Side-chain changes in a minibinder against a radical SAM protein

The binder covers a surface of helices and loops on a radical SAM core domain-containing protein from Pseudomonadota. There, a hydrophobic patch of phenylalanine, leucine and proline lies beside an arginine-bearing loop.

Target sequence: MSHAEPVNFLGHRQLLGNDLVINEDSCNLGCAYCLTGQSNMKSSHEGKLIFQPPVHDVYGAESDLGQRLHAVVERVNQSFRPPLLKLTGGEIFIIKDIMTFIERMSPLHEVLVVQTNGLPLTEDKVRRLVELGNVVVQISLDSSNAEGNSYRVQSPRIHRMIMDRIEMVLQAGLPLEIYGVLNDRSAPYLSEFVEWCARFADNPPQLFPFPVRGPDSEAFKVRPEQYQHIDQLLELCDQYPEILPPKAYLQRLSAFYRDGYRSWRCHLPRLVLSTFSDGVATPCPNIWFHNMGNLVSGDWQKALAPVNRSPFYQLLLAERPRLDACKGCFTPWDTLSLYFEDVISLDELCRAPSYAPQVIRELLERAKEDYRRGV

Starting binder, 71 residues: MKRRTLPIRVTSNGNIIGMSVETEDFEVALRAVQEMYADDDSLRVEVTDDDGKTRNFNFEQFRAYLRELMQ

The predicted pose of the binder on its target:
Amino acid sequence: MSHAEPVNFLGHRQLLGNDLVINEDSCNLGCAYCLTGQSNMKSSHEGKLIFQPPVHDVYGAESDLGQRLHAVVERVNQSFRPPLLKLTGGEIFIIKDIMTFIERMSPLHEVLVVQTNGLPLTEDKVRRLVELGNVVVQISLDSSNAEGNSYRVQSPRIHRMIMDRIEMVLQAGLPLEIYGVLNDRSAPYLSEFVEWCARFADNPPQLFPFPVRGPDSEAFKVRPEQYQHIDQLLELCDQYPEILPPKAYLQRLSAFYRDGYRSWRCHLPRLVLSTFSDGVATPCPNIWFHNMGNLVSGDWQKALAPVNRSPFYQLLLAERPRLDACKGCFTPWDTLSLYFEDVISLDELCRAPSYAPQVIRELLERAKEDYRRGV
Amino acid sequence: MKRRTLPIRVTSNGNIIGMSVETEDFEVALRAVQEMYADDDSLRVEVTDDDGKTRNFNFEQFRAYLRELMQ
Repeated sequence: MSHAEPVNFLGHRQLLGNDLVINEDSCNLGCAYCLTGQSNMKSSHEGKLIFQPPVHDVYGAESDLGQRLHAVVERVNQSFRPPLLKLTGGEIFIIKDIMTFIERMSPLHEVLVVQTNGLPLTEDKVRRLVELGNVVVQISLDSSNAEGNSYRVQSPRIHRMIMDRIEMVLQAGLPLEIYGVLNDRSAPYLSEFVEWCARFADNPPQLFPFPVRGPDSEAFKVRPEQYQHIDQLLELCDQYPEILPPKAYLQRLSAFYRDGYRSWRCHLPRLVLSTFSDGVATPCPNIWFHNMGNLVSGDWQKALAPVNRSPFYQLLLAERPRLDACKGCFTPWDTLSLYFEDVISLDELCRAPSYAPQVIRELLERAKEDYRRGV
Repeated sequence: MKRRTLPIRVTSNGNIIGMSVETEDFEVALRAVQEMYADDDSLRVEVTDDDGKTRNFNFEQFRAYLRELMQ
């Protein structure tokens, strides 16, 4: 019997995911609190459509964009083989022929997650996503109620269009995760939102509420007199376990609002690398200010050398948050950290469609075992 | 060795990065700021001491200051 050497899983040879940000400043919707394009967008605090985004790109395998995207994905896969690829940006579906890129990436990964505001989705795009068999859609929606969603979309008519796109995705049988930012307009409608999600009994979406953050976030924050609406989710999650996150996530969310910070260890940089269509690599989806190098120009291996072992990663992975940005960070990615900290179970984590495949479950279990052994 | 918590603000590539650095983390924090400095050699570090005095450093001055505190 051969003696296999232990695999050093945590940060040397394997990641869970590559979070690829494509054209972060280019979108068709001017959300008031947008972190990715706020400094470059013409509209803020209005929720209006953006008719002339700063970048008008077309995907093709030989185009400049296509060559950069392929290089980023291939070089991350060569180094870490993440089974999950997430595509986000500004709005990726305004990129002409982006569906061809998605179709090209799908067979290379166990799960492909596509984040969108929903407006550019069509029946043809949804049908093509269904045919791939491994796509999870993430849609940004703060409320089923138009007033509750009014920081994203000022117009009730445009809000209805987004709702229609969500219904189309659900009726097609695609797994859907709804990323709902908690703010002073959405919080009063949270129970209504959960009940609206429940109406899709054959394919209910999973709803991830999380705090608004970033520049100027104070203007949008849930107010203390509104915290009762967040606390109501603790009662609703027992009734709607297929819609709401694990109760412990919601308990931490409630505590986050009362304490004003997160106090538990973050494991996100251990598992997920953030990459960009210009080739930049950063330590996680929520830390973009630390440019580790470029995957498309120069010595690309240098961009990945810091991953999970540099001093900056040691700071990010400390037993409690050291950076102000990390103290104020609570996102749906935190379900990974809660699993690693034994706050939620693997079964609870994997209720999310993004983590439901057996290969992903086994990777997460092995990664946590390796972390606990100190290898 | 005196236990401290130092509020630090790093300005790098147009970002202001706040952190609270405890004595046991001084060396890791120094190396983490050095990692950012390799990407932006014009970064600035603002440190607030126990007396509430704020000092603004370039990287070399910050390294010297933090090394002095570690003695």

The binder's second strand forms backbone hydrogen bonds with target R322 and D324, while its first helix lies across target H290, P311, F312 and L315. Acidic binder residues meet target R320 and R322. All structures are models, and whether binding rises or falls is a computational prediction that no measurement has checked. Each round alters the working design, meaning the best design so far.

Round 1 makes the change E22→D in the second strand, and computed binding goes down sharply. Both glutamate and the shorter aspartate form a salt bridge with target R320, so the contacts do not explain the drop.

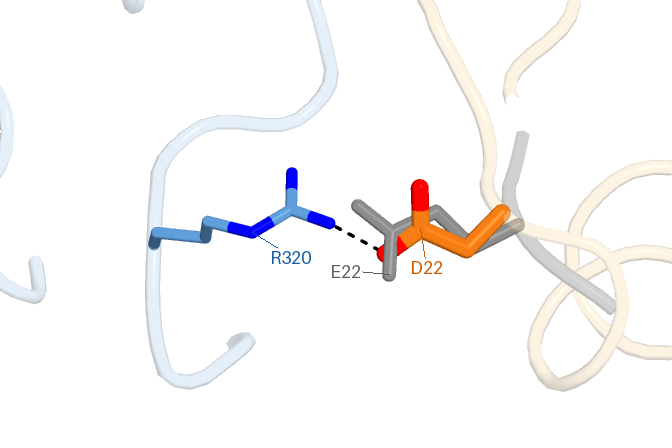
E22→D beside target R320, with the old side chain in gray, the new one in orange and the target residue in blue. Here and below, any dashes link polar atoms that lie close in one sampled model; the text goes by what most predictions agree on, which may be fewer bonds.

Round 2 tests V28→A in the first helix, which ranks far worse than the working design. Valine rests against target Q314 and L315, whereas the variant cannot be placed reliably on the target. Removing valine's methyl groups probably leaves this part of the patch poorly covered.

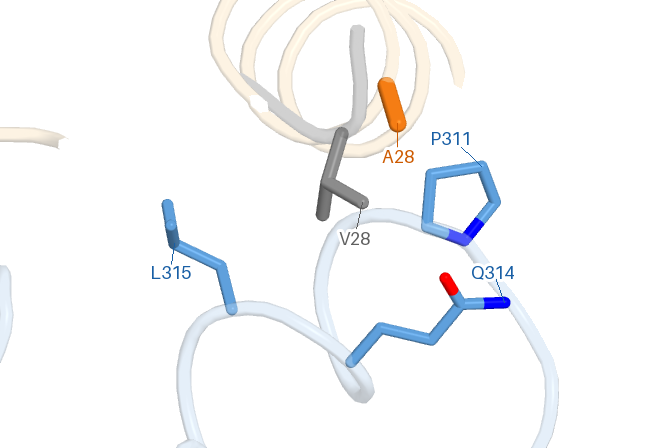
V28→A, overlaid on the earlier design's pose, with target P311, Q314 and L315.

In round 3, D25→R in the first helix has a strongly negative predicted effect. The aspartate pairs with target R322, and no dependable arrangement emerges for the variant. The reversal of charge likely turns an attraction into repulsion between arginines.

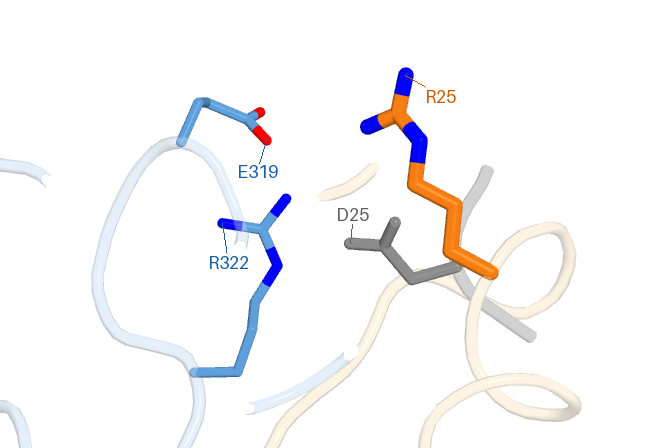
D25→R, overlaid on the earlier pose, with target E319 and R322.

Round 4 introduces G18→K in the second strand, and the variant scores far below the working design. Lysine keeps the backbone hydrogen bond to target D324 and also presses against that residue. Elsewhere, binder D25 gains packing with target R322, while binder E35 loses its packing with target F312. A side chain here may shift how the binder sits, outweighing any benefit from opposite charges.

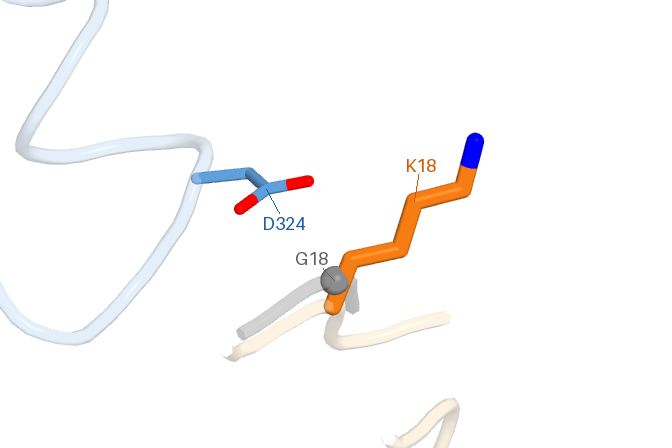
G18→K next to target D324.

The pair in round 5, G18→S + A32→E, is predicted to destabilize the complex greatly. Beforehand, G18 bonds to the backbone of target D324, and A32, in the first helix, nestles against target P311, F312 and L315. The variant's placement is uncertain. Burying a carboxylate among nonpolar residues should be costly, although the serine may also contribute.

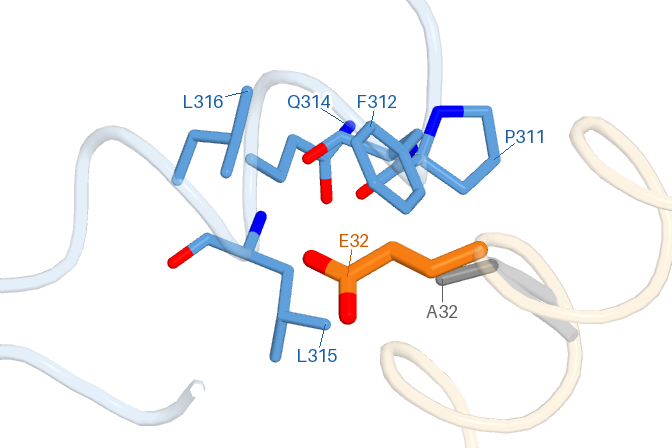
A32→E, overlaid on the earlier pose, among target P311, F312, Q314, L315 and L316.

With M19→F in round 6, computed binding falls steeply. This second-strand methionine lies against target L323, and the variant yields no trustworthy contacts. Both side chains are hydrophobic, which suggests that the site accommodates a flexible chain more readily than a rigid ring.

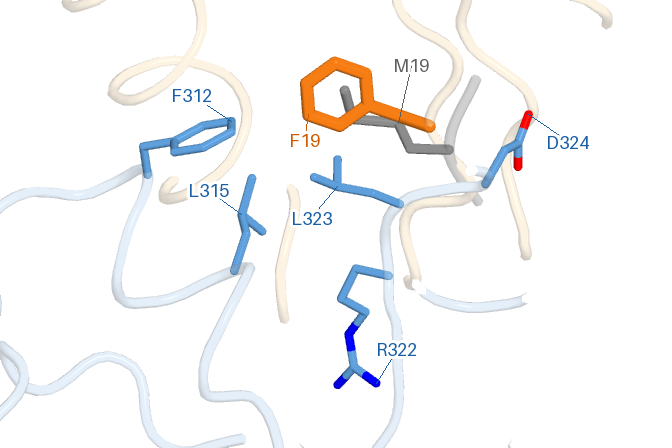
M19→F with target F312, L315, R322, L323 and D324.

Round 7 combines R31→A + A32→Q in the first helix and ranks far worse. R31 ordinarily leans on target P311, next to the hydrophobic contacts of A32, but the new binding geometry is unresolved. Either the loss of arginine's long chain or crowding by a polar glutamine could be responsible.

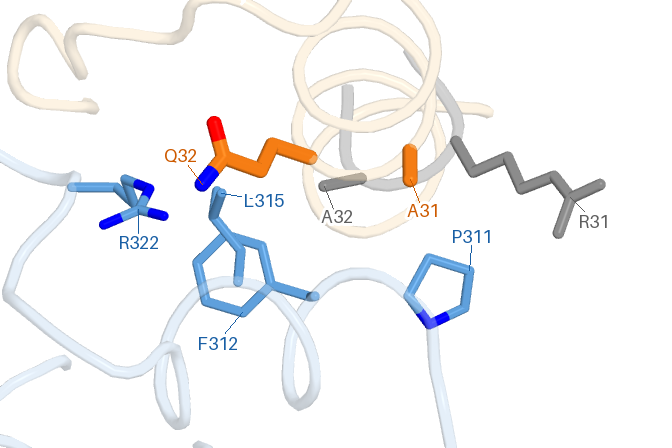
R31→A + A32→Q, overlaid on the earlier pose, with target P311, F312, L315 and R322.

For G18→I + E22→Y in round 8, the predicted effect is strongly negative. The original strand residues engage target D324 and R320, respectively, and the variant has no convincing fit. Isoleucine adds branched bulk beside a backbone hydrogen bond and tyrosine removes a salt-bridging charge, but their effects cannot be separated.

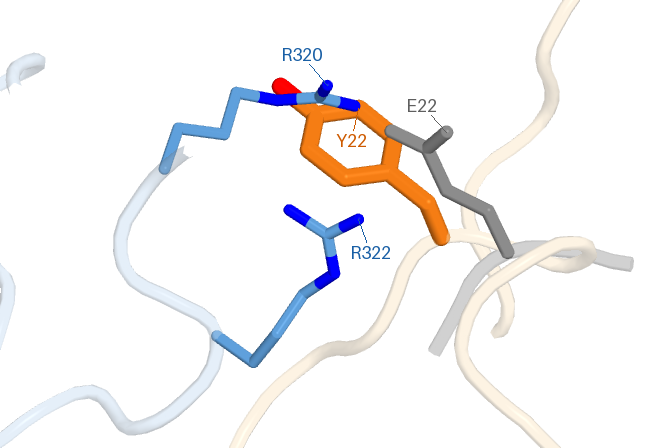
E22→Y, overlaid on the earlier pose, with target R320 and R322.

Round 9 makes Q71→A at the binder's C-terminus, and computed binding is essentially unchanged. Neither residue has a lasting contact with the target, which fits the neutral result. The starting sequence remains the working design.

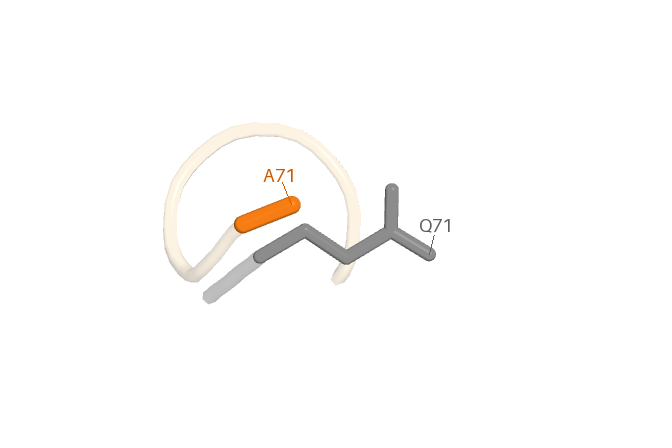
Q71→A, with no target residue near enough to be drawn.

In round 10, I16→T + M36→Y scores below the working design. Position 16, in the second strand, has no persistent target contact before or after. In the first helix, tyrosine retains methionine's packing with target H290 and F312 and adds packing and a hydrogen bond with target S310, while binder V28 reaches target P311. However, binder E35 loses its hydrogen bonds to target H290, S310 and the F312 backbone. That loss plausibly outweighs the gains, though the threonine may play a part.

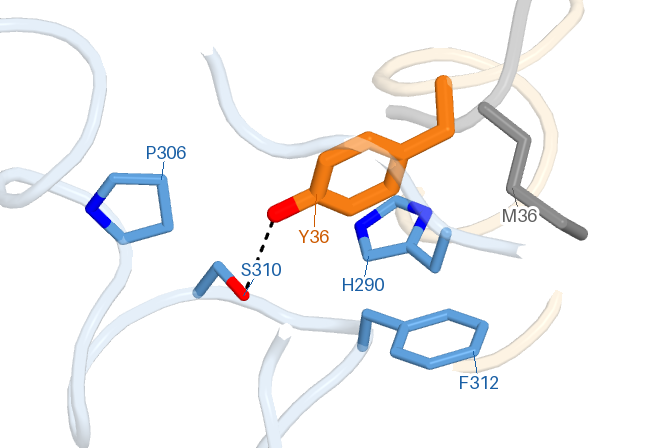
M36→Y with target H290, P306, S310 and F312.

Round 11 tests P7→D in the first strand, and computed binding goes up. Neither residue makes sustained contact with the target, and binder S20 loses its hydrogen bond to target K327, so the contacts do not account for the gain. Replacing proline restores a backbone NH that might steady the strand, and the negative charge might suit the basic target loop from a distance. The variant becomes the working design, and D7 is carried forward.

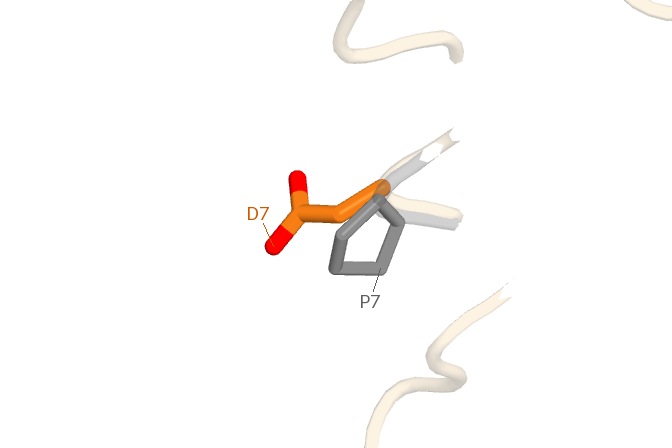
P7→D, with no target residue within drawing range.

Round 12 applies G18→Y + R31→V, which ranks far worse than the new working design. G18 meets the backbone of target D324 and R31 covers target P311, but where their replacements sit is unclear. A ring may crowd the strand pairing, or valine may be too short to reach the proline.

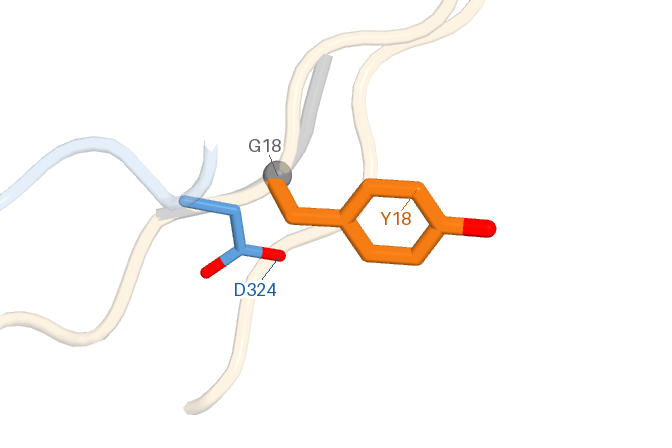
G18→Y, overlaid on the earlier pose, beside target D324.

In round 13, S20→Y + A32→F is predicted to destabilize the complex severely. Binder S20 pairs through its backbone with target R322, and A32 fits against target P311, F312 and L315. With both enlarged, the modelled complex is unreliable. Either ring could hold the binder away, and even a hydrophobic residue may be too large for position 32.

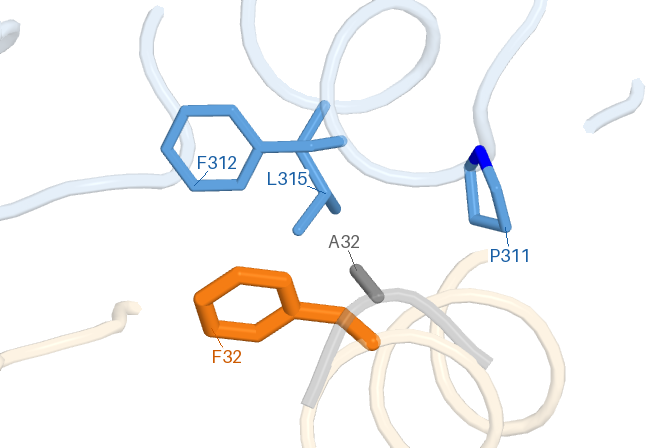
A32→F with target P311, F312 and L315.

Round 14 makes M36→Y alone, and it scores far below the working design. Methionine here contacts target F289, H290 and F312, whereas tyrosine keeps H290 and trades the phenylalanines for P306. Binder Y37 gains a hydrogen bond to target H290, and binder D25 and E35 gain packing with target R322 and P311, respectively. As in round 10, though, E35 loses its hydrogen bonds to target H290, S310 and the F312 backbone. The recurrence suggests that tyrosine disrupts a network worth more than the contacts it brings.

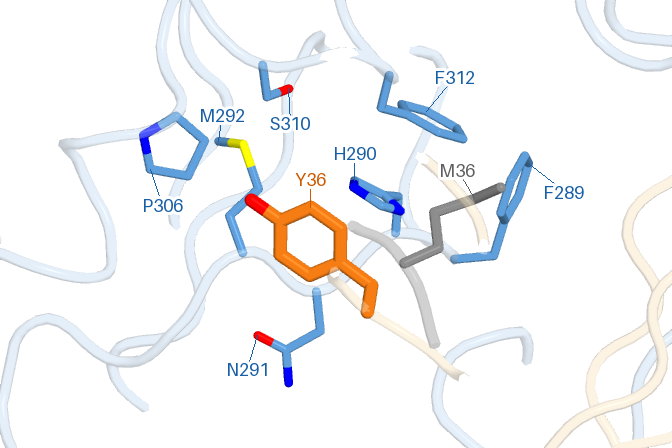
M36→Y amid target residues including F289, H290, P306, S310 and F312.

Round 15 pairs E22→D + D25→E, and the predicted effect is positive. In the working design, E22 only grazes target R320, whereas D22 forms a salt bridge with it. The longer E25 keeps the salt bridge to target R322 and adds packing against it. Both changes are kept. Since E22→D alone ranks far worse in round 1, its effect seems to depend on E25, D7 or both, and neither change in the pair can be credited separately.

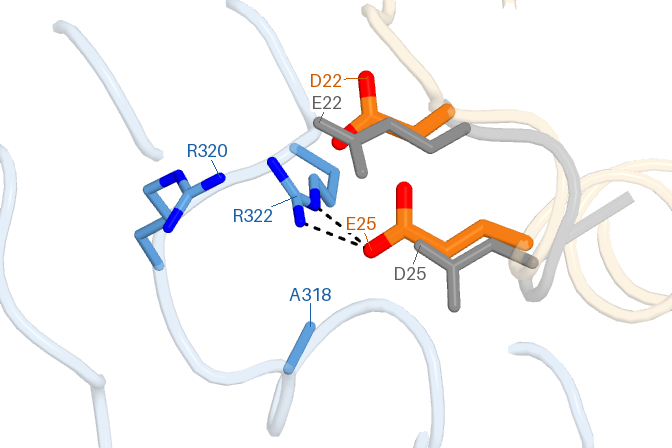
E22→D + D25→E with target A318, R320 and R322.

The best design overall carries P7→D + E22→D + D25→E and ranks far better than the start. Its confidently modelled interface retains the strand pairing and the E35 network, and shows the hydrogen bond from binder S20 to target K327 again. Binder N15 and the backbone of I16 also engage target N40.

Final binder sequence: MKRRTLDIRVTSNGNIIGMSVDTEEFEVALRAVQEMYADDDSLRVEVTDDDGKTRNFNFEQFRAYLRELMQ

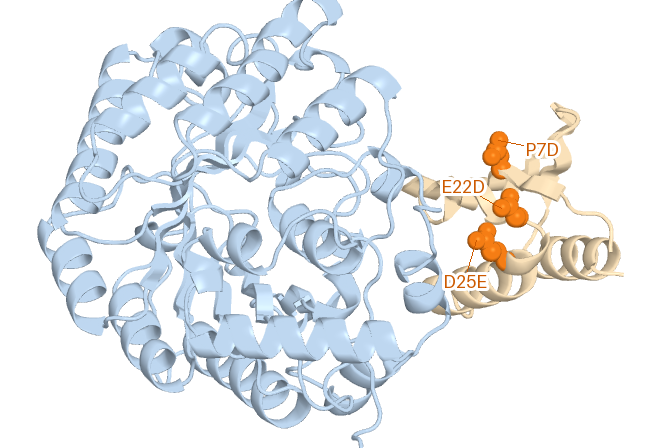
The whole final complex, with the target in pale blue, the binder in pale orange and the side chains that differ from the start as orange spheres.

Against this target, the predictions favor a binder strand whose backbone pairs with target D324 and R322 at positions 18 and 20, with I17 against target F289 and a flexible methionine at 19 against target L323. Glycine is preferred at 18, although only lysine is tested there alone. On the binder helix, they favor valine at 28 and methionine at 36 over the hydrophobic patch, with E35 free to hydrogen-bond to target H290, S310 and the F312 backbone. Keeping a small S20, a long R31 and a compact A32 also appears preferable, on the evidence of combined changes only.

Facing target R320 and R322, the predictions favor acids at binder positions 22 and 25, with their lengths considered together: aspartate at 22 and glutamate at 25 is the best pairing tried. Away from the interface, they prefer aspartate to proline at 7. They disfavor a positive charge at 25, a smaller side chain at 28, aromatic rings at 19 or 36, and probably added bulk at 18 or 32.